# Reading a Nanobody Interface on a Treponema DUF5071 Domain

The target is a DUF5071 domain-containing protein from the bacterium Treponema; the sequence shown may be one domain of it.

Target sequence: MSKLQDLSWDKDRKLQEEAITYFSNAENFDFNILIKNAPKKLMANLVEIIANKKVDEQYKSIDGLLYLLQDLSWPGSEKAISLLKTFPKEILLPPLENTLKEASKENDDIWLGNLKMLIKYHSFTKDDFKNIDLIQVLEKAAW

The binder is a nanobody, a single antibody domain that reaches its target mainly through three loops, CDR1, CDR2 and CDR3.

Starting binder sequence: EVQLVESGGGLVQAGGSLRLSCVASGIDFSKSVIAWYRQPPGNERDWVATILSSSTIYADSVKGRFTVSRDNAKNTLYLQMNSLEPEDTATYYCWDEFKEIWGQGTLVTVSS

Predicted complex (target, then binder):
């Protein structure tokens, strides 16, 4: 009855749809860990499952959605951006600050650039950020 | 060298309890999806339970009777099986969903 491997893009579409339905109704899964650790062939369907959740449940997966912004060619990244654009600034801010710290620590300029696109979309300003150390990170990544 | 090794199988009477262990080497359980499967004699492997970090789901046939737990210090997963029935007779396996690795299995026999 586990459907996890049926989320793979190389499975029959009927199997994928059955697994999406199963996990969309499942409780107590940490989709952040799944997205960060699963093979790429599962990522698009994992994001689709998150999109099927109630909005307050979607908020629990923001870390995983932000992780996908590392490479916009990754499966599911386009849908992840679309979901992130719908979230309120106050919901996004804490996980966004944590992700900026992580991307800066790794010197991941592509990730930082993609996060800045989201920052511009939501009209964040430097005054919105609570962590003063992140102001220097944001200045290095051209606004 | 990634390995999963199950243990704790044996003979138990119906209504009894048994605890299985799955010991991992070369796997960080906190970053993977681990499942328990079982193979009844002469049948295909059936899914039993899946654990991801602190989240666990169970097959309907074992809900309320089986519990998965974890000991991070020992890198070990446990399957506590209560109220055992003869239909639970099977070889029980650990499976790492992401690495696609099976353990060797441990046999559980439930006598009527």
């Amino acid at each position: 009855m586990s459907k996890l491997q049926d989320l793979s893009w190389d499975k029959d579409r009927k199997l994928q749809e059955e697994a999406i339905t199963y996990f969309s109704n499942a409780e107590n899964f940490d989709f952040n860990i799944l997205i960060k650790n699963a093979p790429k062939k599962l990522m698009a369907n994992l994001v689709e499952i998150i999109a099927n959740k109630k909005v307050d449940e979607q908020y629990k997966s923001i870390d995983g959605l932000l992780y996908l912004l590392q490479d916009l060619s990754w499966p599911g990244s386009e849908k992840a951006i679309s979901l992130l654009k719908t979230f309120p600034k106050e919901i996004l801010l804490p996980p966004l600050e944590n992700t900026l710290k992580e991307a800066s620590k790794e010197n991941d300029d592509i990730w930082l650039g993609n996060l800045k696109m989201l920052i511009k979309y939501h009209s964040f300003t430097k005054d919105d950020f609570k962590n003063i150390d992140l102001i220097q990170v944001l200045e290095k990544a051209a606004w | 060298e990634v390995q999963l090794v199950e243990s704790g199988g044996g003979l138990v009477q119906a209504g009894g309890s048994l605890r299985l262990s799955c010991v991992a080497s070369g796997i960080d359980f906190s970053k993977s999806v681990i499942a328990w499967y079982r193979q009844p004699p002469g049948n295909e492997r059936d899914w039993v339970a899946t654990i991801l970090s602190s989240s666990t789901i169970y097959a309907d046939s074992v809900k309320g009777r089986f519990t998965v737990s974890r000991d991070n210090a020992k890198n070990t997963l446990y399957l506590q099986m209560n109220s055992l029935e003869p239909e639970d007779t099977a070889t029980y396996y650990c499976w790492d969903e992401f690495k696609e690795i099976w353990g060797q299995g441990t046999l559980v026999t439930v006598s009527s």

Residues in both chains are numbered sequentially from the first one shown. Every structure and outcome below was computed, judged by how a model scored the interface, and nothing was measured in a laboratory.

The site on the target combines helix residues (K3, L4, Q5, Y22, F23, I33, L34, N37, K41, L42) with loop residues (M1, S2, A26 to D30, A38, P39). It is largely greasy, with polar groups and exposed backbone around it. In the starting model, the binder's CDR1 residue V33 sat against the target's L4. From CDR2, L52 met I33 and L34, S55 met N28 and F29, and I57 met Y22 and F29. From CDR3, E97 bonded to S2 and Q5, while F98 rested among L34, N37, A38 and P39. The framework residue W47 covered M1 and S2.

Each mutant was built on the best design so far and compared with it.

## 1. E97->S and F98->E

Once E97->S and F98->E were introduced in CDR3, the interaction between this binder and the target was predicted to weaken. The best design so far remained the starting one. E97 had hydrogen-bonded to the target's S2 and touched L4, with its backbone bonded to Q5. F98 had filled a mostly greasy patch formed by L34, N37, A38 and P39. The model gave no reliable placement for either new side chain. A likely reason is that glutamate's charge suits that patch poorly, though the two swaps were not separated.

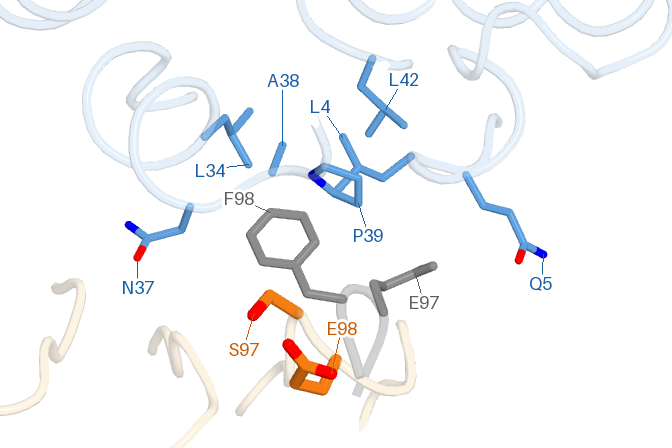
The swaps E97->S and F98->E, with the old side chains in gray, the new ones in orange and the target's residues, including L4, Q5, L34 and P39, in blue. Dashes in these pictures mark polar contacts in a single prediction; the text goes by what most predictions agree on, which may be fewer bonds.

## 2. S54->Y and S55->H

Here S54->Y and S55->H, neighbors in CDR2, were examined. Binding to the target was predicted to be essentially unaffected by them, and the pair was not carried forward. S54 had no steady contact with the target. S55 had bonded to the backbone of N28 and rested on N28 and F29. Neither new side chain was placed with confidence, so the contacts cannot say whether two effects canceled or neither swap mattered.

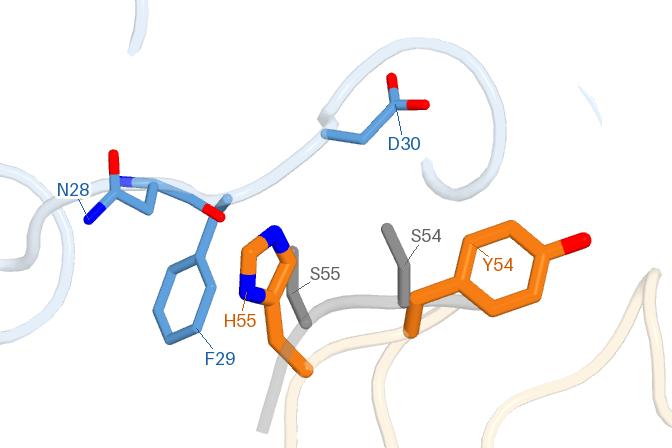
The swaps S54->Y and S55->H beside the target's N28, F29 and D30.

## 3. V33->A and S55->H

Against the target, V33->A and S55->H together made for a better binder, by prediction, and this mutant became the best design so far. In CDR1, V33 had rested on the target's L4, which A33 only grazed. In CDR2, S55 gave up its bond to the backbone of N28, while H55 hydrogen-bonded to Y22 and kept contact with F29. Nearby, L52 exchanged I33 for F29. Histidine probably helped by offering both a ring and a polar group, but the smaller residue at 33 may have contributed too.

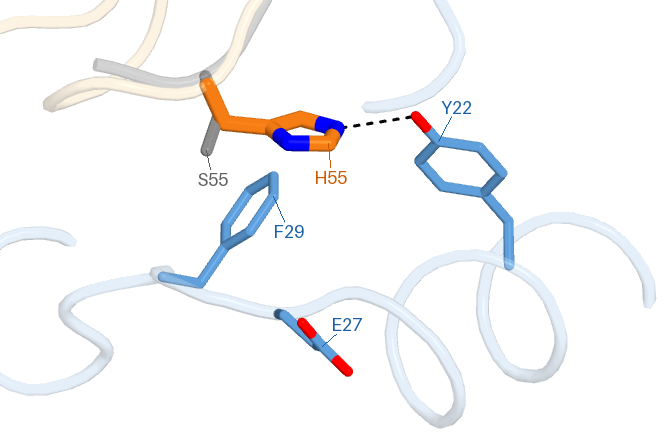
The swap S55->H near the target's Y22, E27 and F29, with the old binder laid onto the new pose.

## 4. A33->V and F98->R

Once A33->V and F98->R were introduced, the interaction between this binder and the target was predicted to weaken greatly. The mutant was set aside. The first swap restored the original CDR1 valine near the target's L4; the second replaced the CDR3 ring against L34, N37, A38 and P39. Neither new side chain had a dependable position. Arginine's positive charge probably fitted the greasy patch badly, and K41, also positive, lies close by. The share owed to valine is unknown.

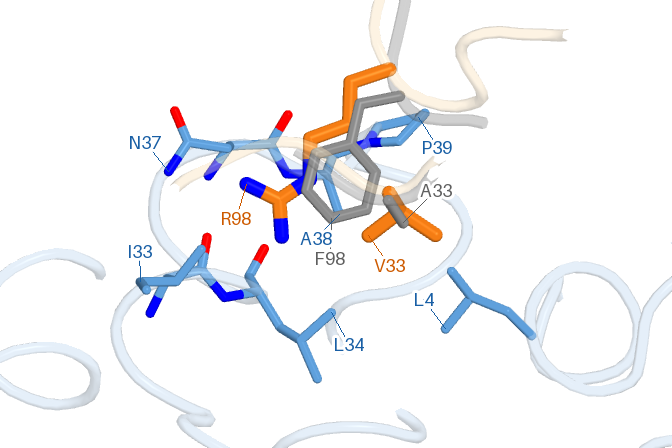
The swaps A33->V and F98->R near the target's L4, I33, L34, N37, A38 and P39, with the mutant laid onto the earlier design's pose.

## 5. F98->M and E100->F

Here F98->M and E100->F, both in CDR3, were examined. Binding to the target was predicted to be diminished by them, so the best design so far stood. F98 had covered L34, N37, A38 and P39, and E100 had formed a salt bridge, a pairing of opposite charges, with the target's K41. The new side chains were not confidently placed. Phenylalanine at 100 cannot pair with K41's charge, which may explain part of the loss. Methionine is greasy but has no ring, and its own effect was not isolated.

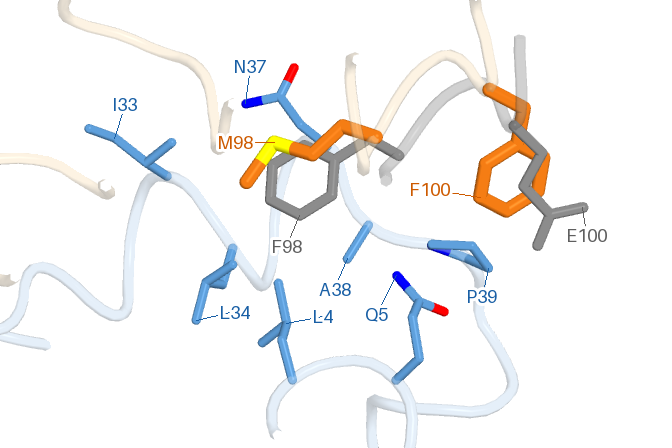
The swaps F98->M and E100->F near the target's L4, Q5, I33, L34, N37, A38 and P39.

## 6. S53->G and I57->E

Against the target, S53->G and I57->E made for a binder predicted to be about unchanged, and the pair was not adopted. In CDR2, neither S53 nor G53 held a steady contact. I57 had rested on the target's K3, Y22 and F23; E57 touched only Y22, but also hydrogen-bonded to it. That new bond may have made up for the lost greasy contact.

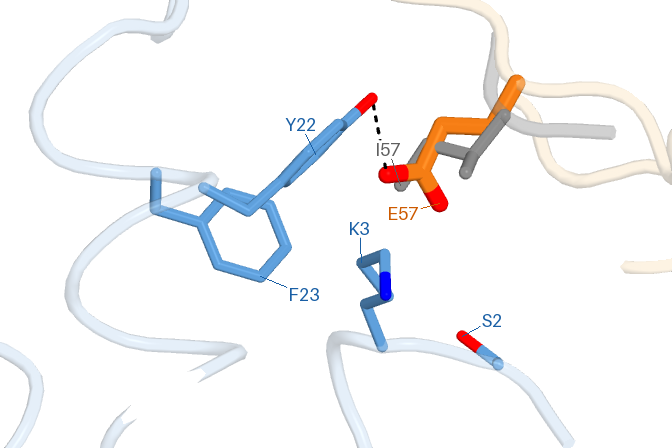
The swap I57->E near the target's S2, K3, Y22 and F23.

## 7. L52->T and E97->G

Once L52->T and E97->G were introduced, the interaction between this binder and the target was predicted to weaken greatly. Neither swap was kept. L52 in CDR2 had rested on F29 and L34. E97 in CDR3 had hydrogen-bonded to S2 and Q5 and touched L4, with a further backbone bond to Q5. No trustworthy pose emerged for the replacements. Glycine has no side chain with which to make E97's bonds, and threonine is more polar than leucine; either change could have hurt.

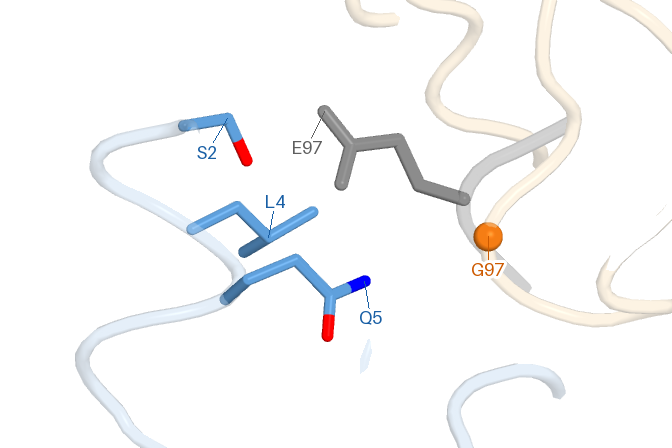
The swap E97->G near the target's S2, L4 and Q5, with the mutant laid onto the earlier design's pose.

## 8. L52->V

Here L52->V was examined alone. Binding to the target was predicted to be enhanced by it, and V52 was carried forward. Both the old and the new side chain rested on the target's F29 and L34. Around them, S53 gained contact with F29 and a hydrogen bond to the backbone of D30, and H55 now rested on Y22. Valine is smaller but still greasy, which may have let the neighboring CDR2 residues settle closer.

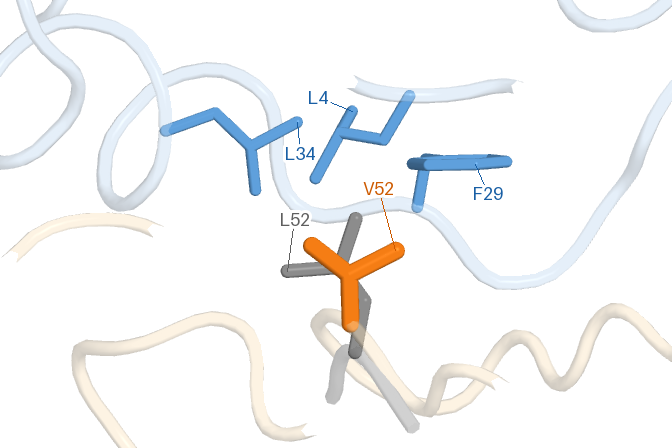
The swap L52->V against the target's L4, F29 and L34.

## 9. A33->Y and V52->L

Against the target, A33->Y and V52->L made for a far worse binder, by prediction, and the best design so far was unchanged. A33 had only grazed L4, while V52 had rested on F29 and L34. The model was unsure where both new side chains went. Tyrosine is much larger than alanine and may have crowded this part of CDR1, but the return to leucine at 52 clouds the reading.

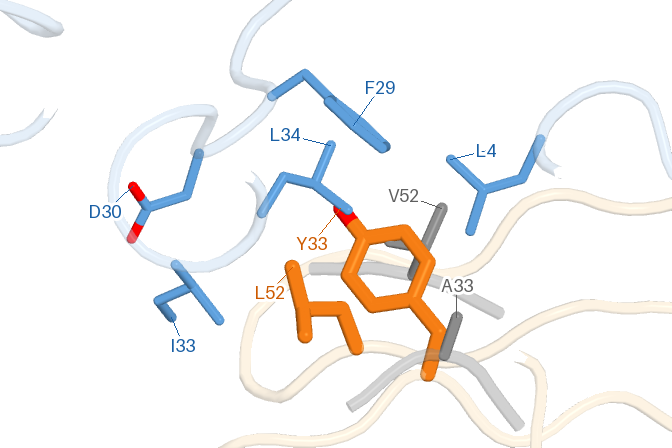
The swaps A33->Y and V52->L near the target's L4, F29, D30, I33 and L34.

## 10. H55->S and F98->T

Once H55->S and F98->T were introduced, the interaction between this binder and the target was predicted to weaken greatly, and the pair was dropped. H55 had become a busy CDR2 residue: its side chain bonded to Y22 and to the backbone of E27 and rested on Y22, A26 and F29, while its backbone bonded to that of N28. F98 had covered N37, A38 and P39. Neither replacement was confidently posed. Both are small and lack a ring, so they probably covered less of the target.

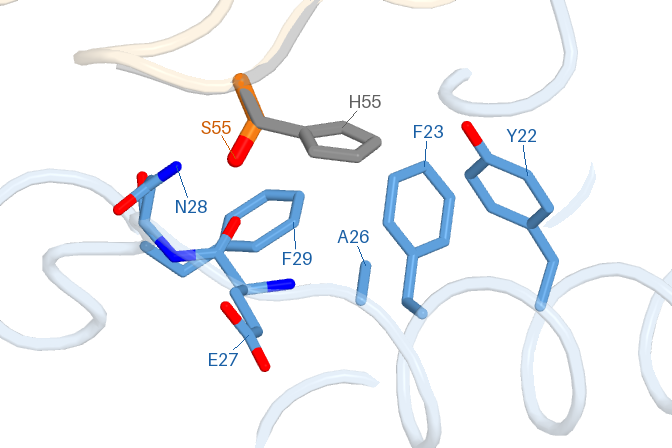
The swap H55->S near the target's Y22, F23, A26, E27, N28 and F29, with the mutant laid onto the earlier design's pose.

## 11. H55->Y and E97->Y

Here H55->Y and E97->Y were examined. Binding to the target was predicted to be strongly diminished by them, and H55 and E97 both stayed. H55 had the contacts just described, and E97 still bonded to S2 and Q5 and touched L4. The poses of the two tyrosines could not be trusted. Tyrosine keeps a ring at 55 but is bulkier than histidine, and at 97 it removes a negative charge. Which mattered more is unresolved.

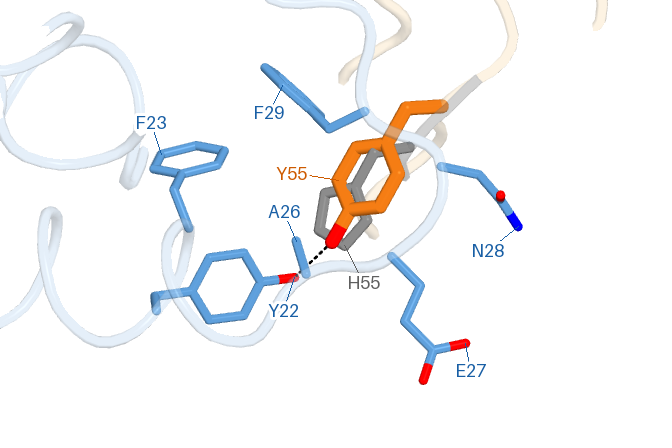
The swap H55->Y near the target's Y22, F23, A26, E27, N28 and F29.

## 12. V52->L and I57->T

Against the target, V52->L and I57->T made for a worse binder, by prediction, and neither was carried forward. Within CDR2, L52 kept F29 and L34 and added L4, while T57 kept Y22 but lost F23. The extra leucine contact evidently did not rescue the design. Threonine's smaller, more polar side chain may have cost greasy contact, though the pair leaves this open.

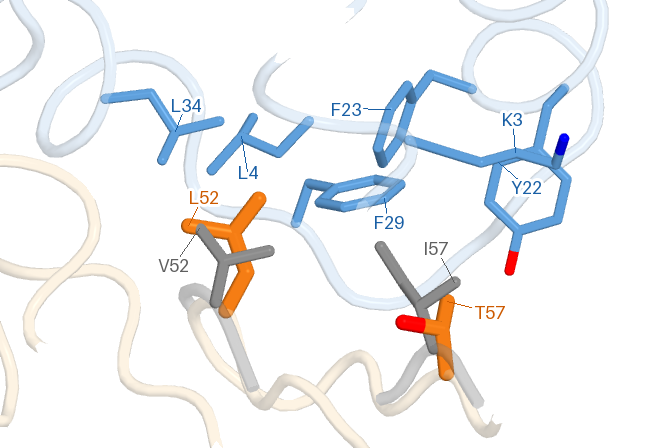
The swaps V52->L and I57->T near the target's K3, L4, Y22, F23, F29 and L34.

## 13. S30->G and E97->R

Once S30->G and E97->R were introduced, the interaction between this binder and the target was predicted to weaken greatly. The best design so far held its place. S30 in CDR1 had made only marginal contact with I33, whereas E97 had bonded to S2 and Q5 and rested on L4. The new residues had no clear placement. Arginine reverses the charge at 97, a plausible cause, but the two swaps were never tested apart.

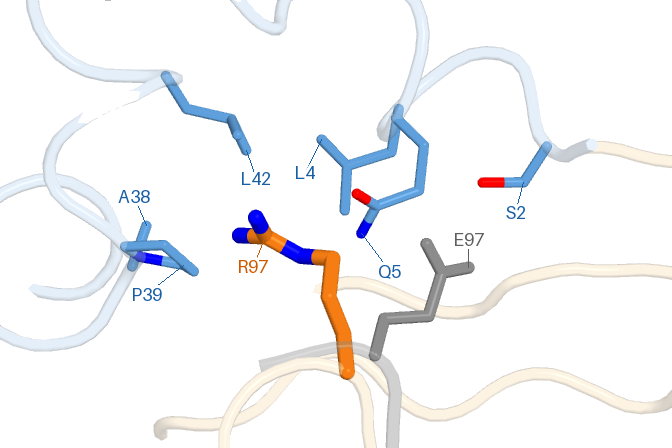
The swap E97->R near the target's S2, L4, Q5, A38, P39 and L42, with the mutant laid onto the earlier design's pose.

## 14. S53->L and E97->L

Here S53->L and E97->L were examined. Binding to the target was predicted to be strongly diminished by them, and the mutant was rejected. S53 had bonded to the backbone of N28 and D30 and touched F29; L53 instead rested on D30, I33 and L34. L97 still touched L4 and Q5, but without the side chain's bonds to S2 and Q5. Leucine cannot make side-chain hydrogen bonds, so added greasy contact probably failed to repay the polar losses.

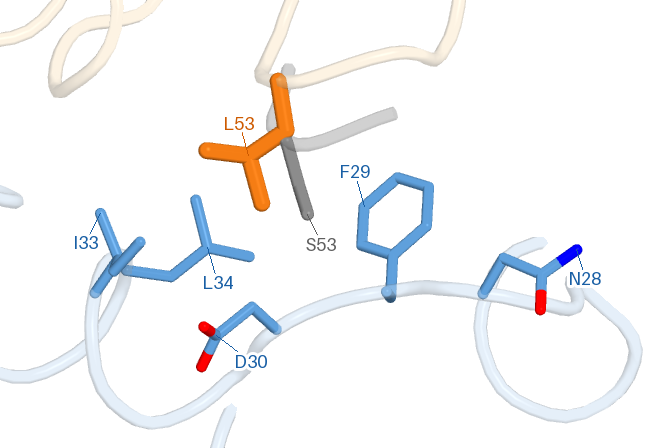
The swap S53->L near the target's N28, F29, D30, I33 and L34.

## 15. S53->N and S54->Y

Against the target, S53->N and S54->Y made for a better binder, by prediction, and both became part of the best design so far. N53 kept F29 and the bond to the backbone of D30, and added contact with D30 and L34, though the bond to N28's backbone was lost. Y54 kept the backbone-to-backbone bond with N28 that S54 had made; its side chain showed no listed contact. Asparagine is larger than serine yet still polar, which may explain the gain, but tyrosine's share is unknown.

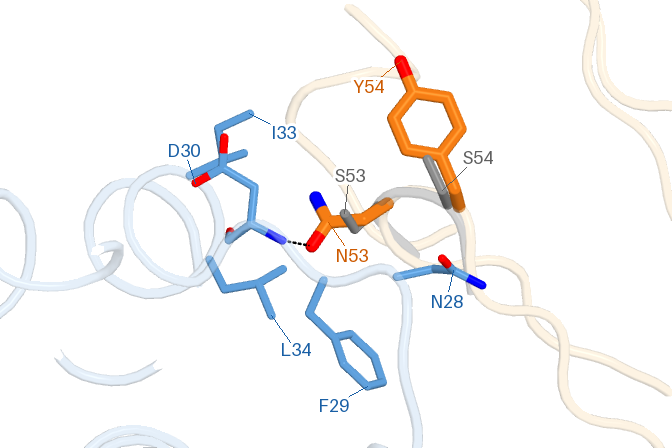
The swaps S53->N and S54->Y near the target's N28, F29, D30, I33 and L34.

## 16. I57->K

Once I57->K was introduced alone, the interaction between this binder and the target was predicted to weaken greatly, so I57 stayed. Isoleucine had rested on K3, Y22 and F23; lysine kept only Y22. Elsewhere, the framework residue Y37 lost its bond to the backbone of S2, W47 lost S2, and W95 lost Q5. The likely problem is a positive charge placed near the target's own positive K3.

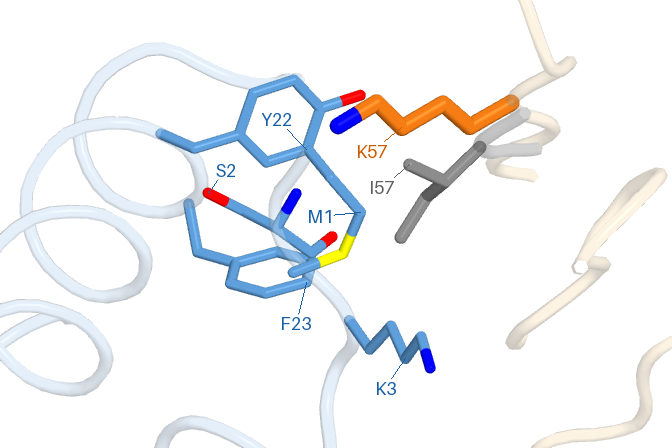
The swap I57->K near the target's M1, S2, K3, Y22 and F23.

## 17. F98->W

Here F98->W was examined alone. Binding to the target was predicted to be strongly diminished by it, and F98 was retained. Tryptophan kept every contact of phenylalanine, with L34, N37, A38 and P39, and added L42. Yet N53 lost F29 and L34, and K31 in CDR1 lost I33. The larger ring may have shifted the binder slightly, though the contacts alone do not account for so large a drop.

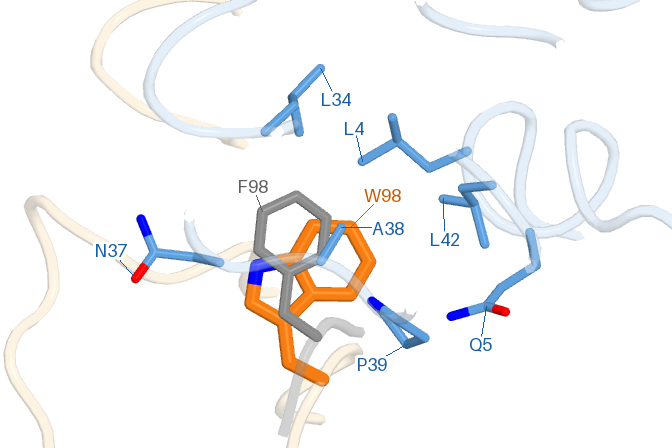
The swap F98->W near the target's L4, Q5, L34, N37, A38, P39 and L42.

## The design that came out best

The overall best was the mutant that brought in N53 and Y54, which also carried A33, H55 and V52 from earlier rounds. It was predicted to bind far better than the starting design, with a confidently modelled interface.

Best binder sequence: EVQLVESGGGLVQAGGSLRLSCVASGIDFSKSAIAWYRQPPGNERDWVATIVNYHTIYADSVKGRFTVSRDNAKNTLYLQMNSLEPEDTATYYCWDEFKEIWGQGTLVTVSS

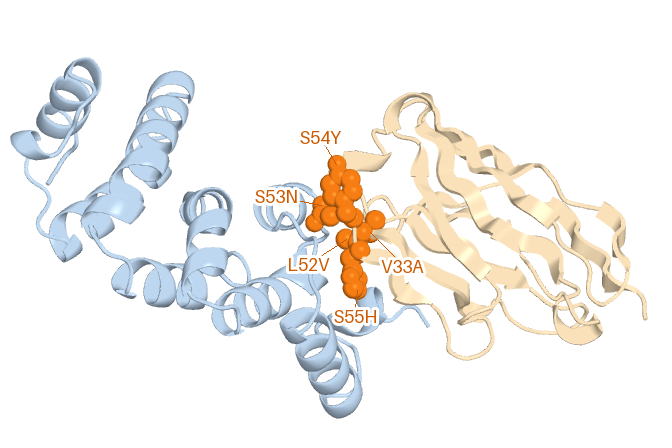
The whole complex, with the target in pale blue, the binder in pale orange and the side chains that differ from the start as orange spheres.

## What this target wants from a binder

The predictions favor a binder that covers the greasy surface with well-sized side chains and meets the polar groups around it with hydrogen bonds and matched charge.

In CDR3, they favor phenylalanine at 98, against L34, N37, A38 and P39. Charged, smaller and non-ring replacements all came in losing pairs, and tryptophan lost alone, so extra size is not a safe improvement. Glutamate at 97, facing S2, L4 and Q5, looks equally worth keeping: every mutant that replaced it fell, although always alongside another swap. Glutamate at 100 suits the positive K41, on thinner evidence.

In CDR2, valine at 52 is favored over leucine by a direct test. Histidine at 55 reaches Y22, E27 and F29, and mutants that later removed it did much worse, again only in pairs. Asparagine at 53 seems to suit F29, D30 and L34, where leucine came with a loss; tyrosine at 54 has no proven benefit of its own. At 57, beside K3, Y22 and F23, isoleucine is a sound choice and glutamate looked tolerable, but lysine should be avoided.

In CDR1, a small alanine at 33 accompanied the gains, while valine and tyrosine there appeared in losing pairs. The broader lesson is to avoid positive charge near K3 and K41, and not to trade hydrogen bonds for greasy bulk. A longer list of contacts did not always mean a better predicted binder.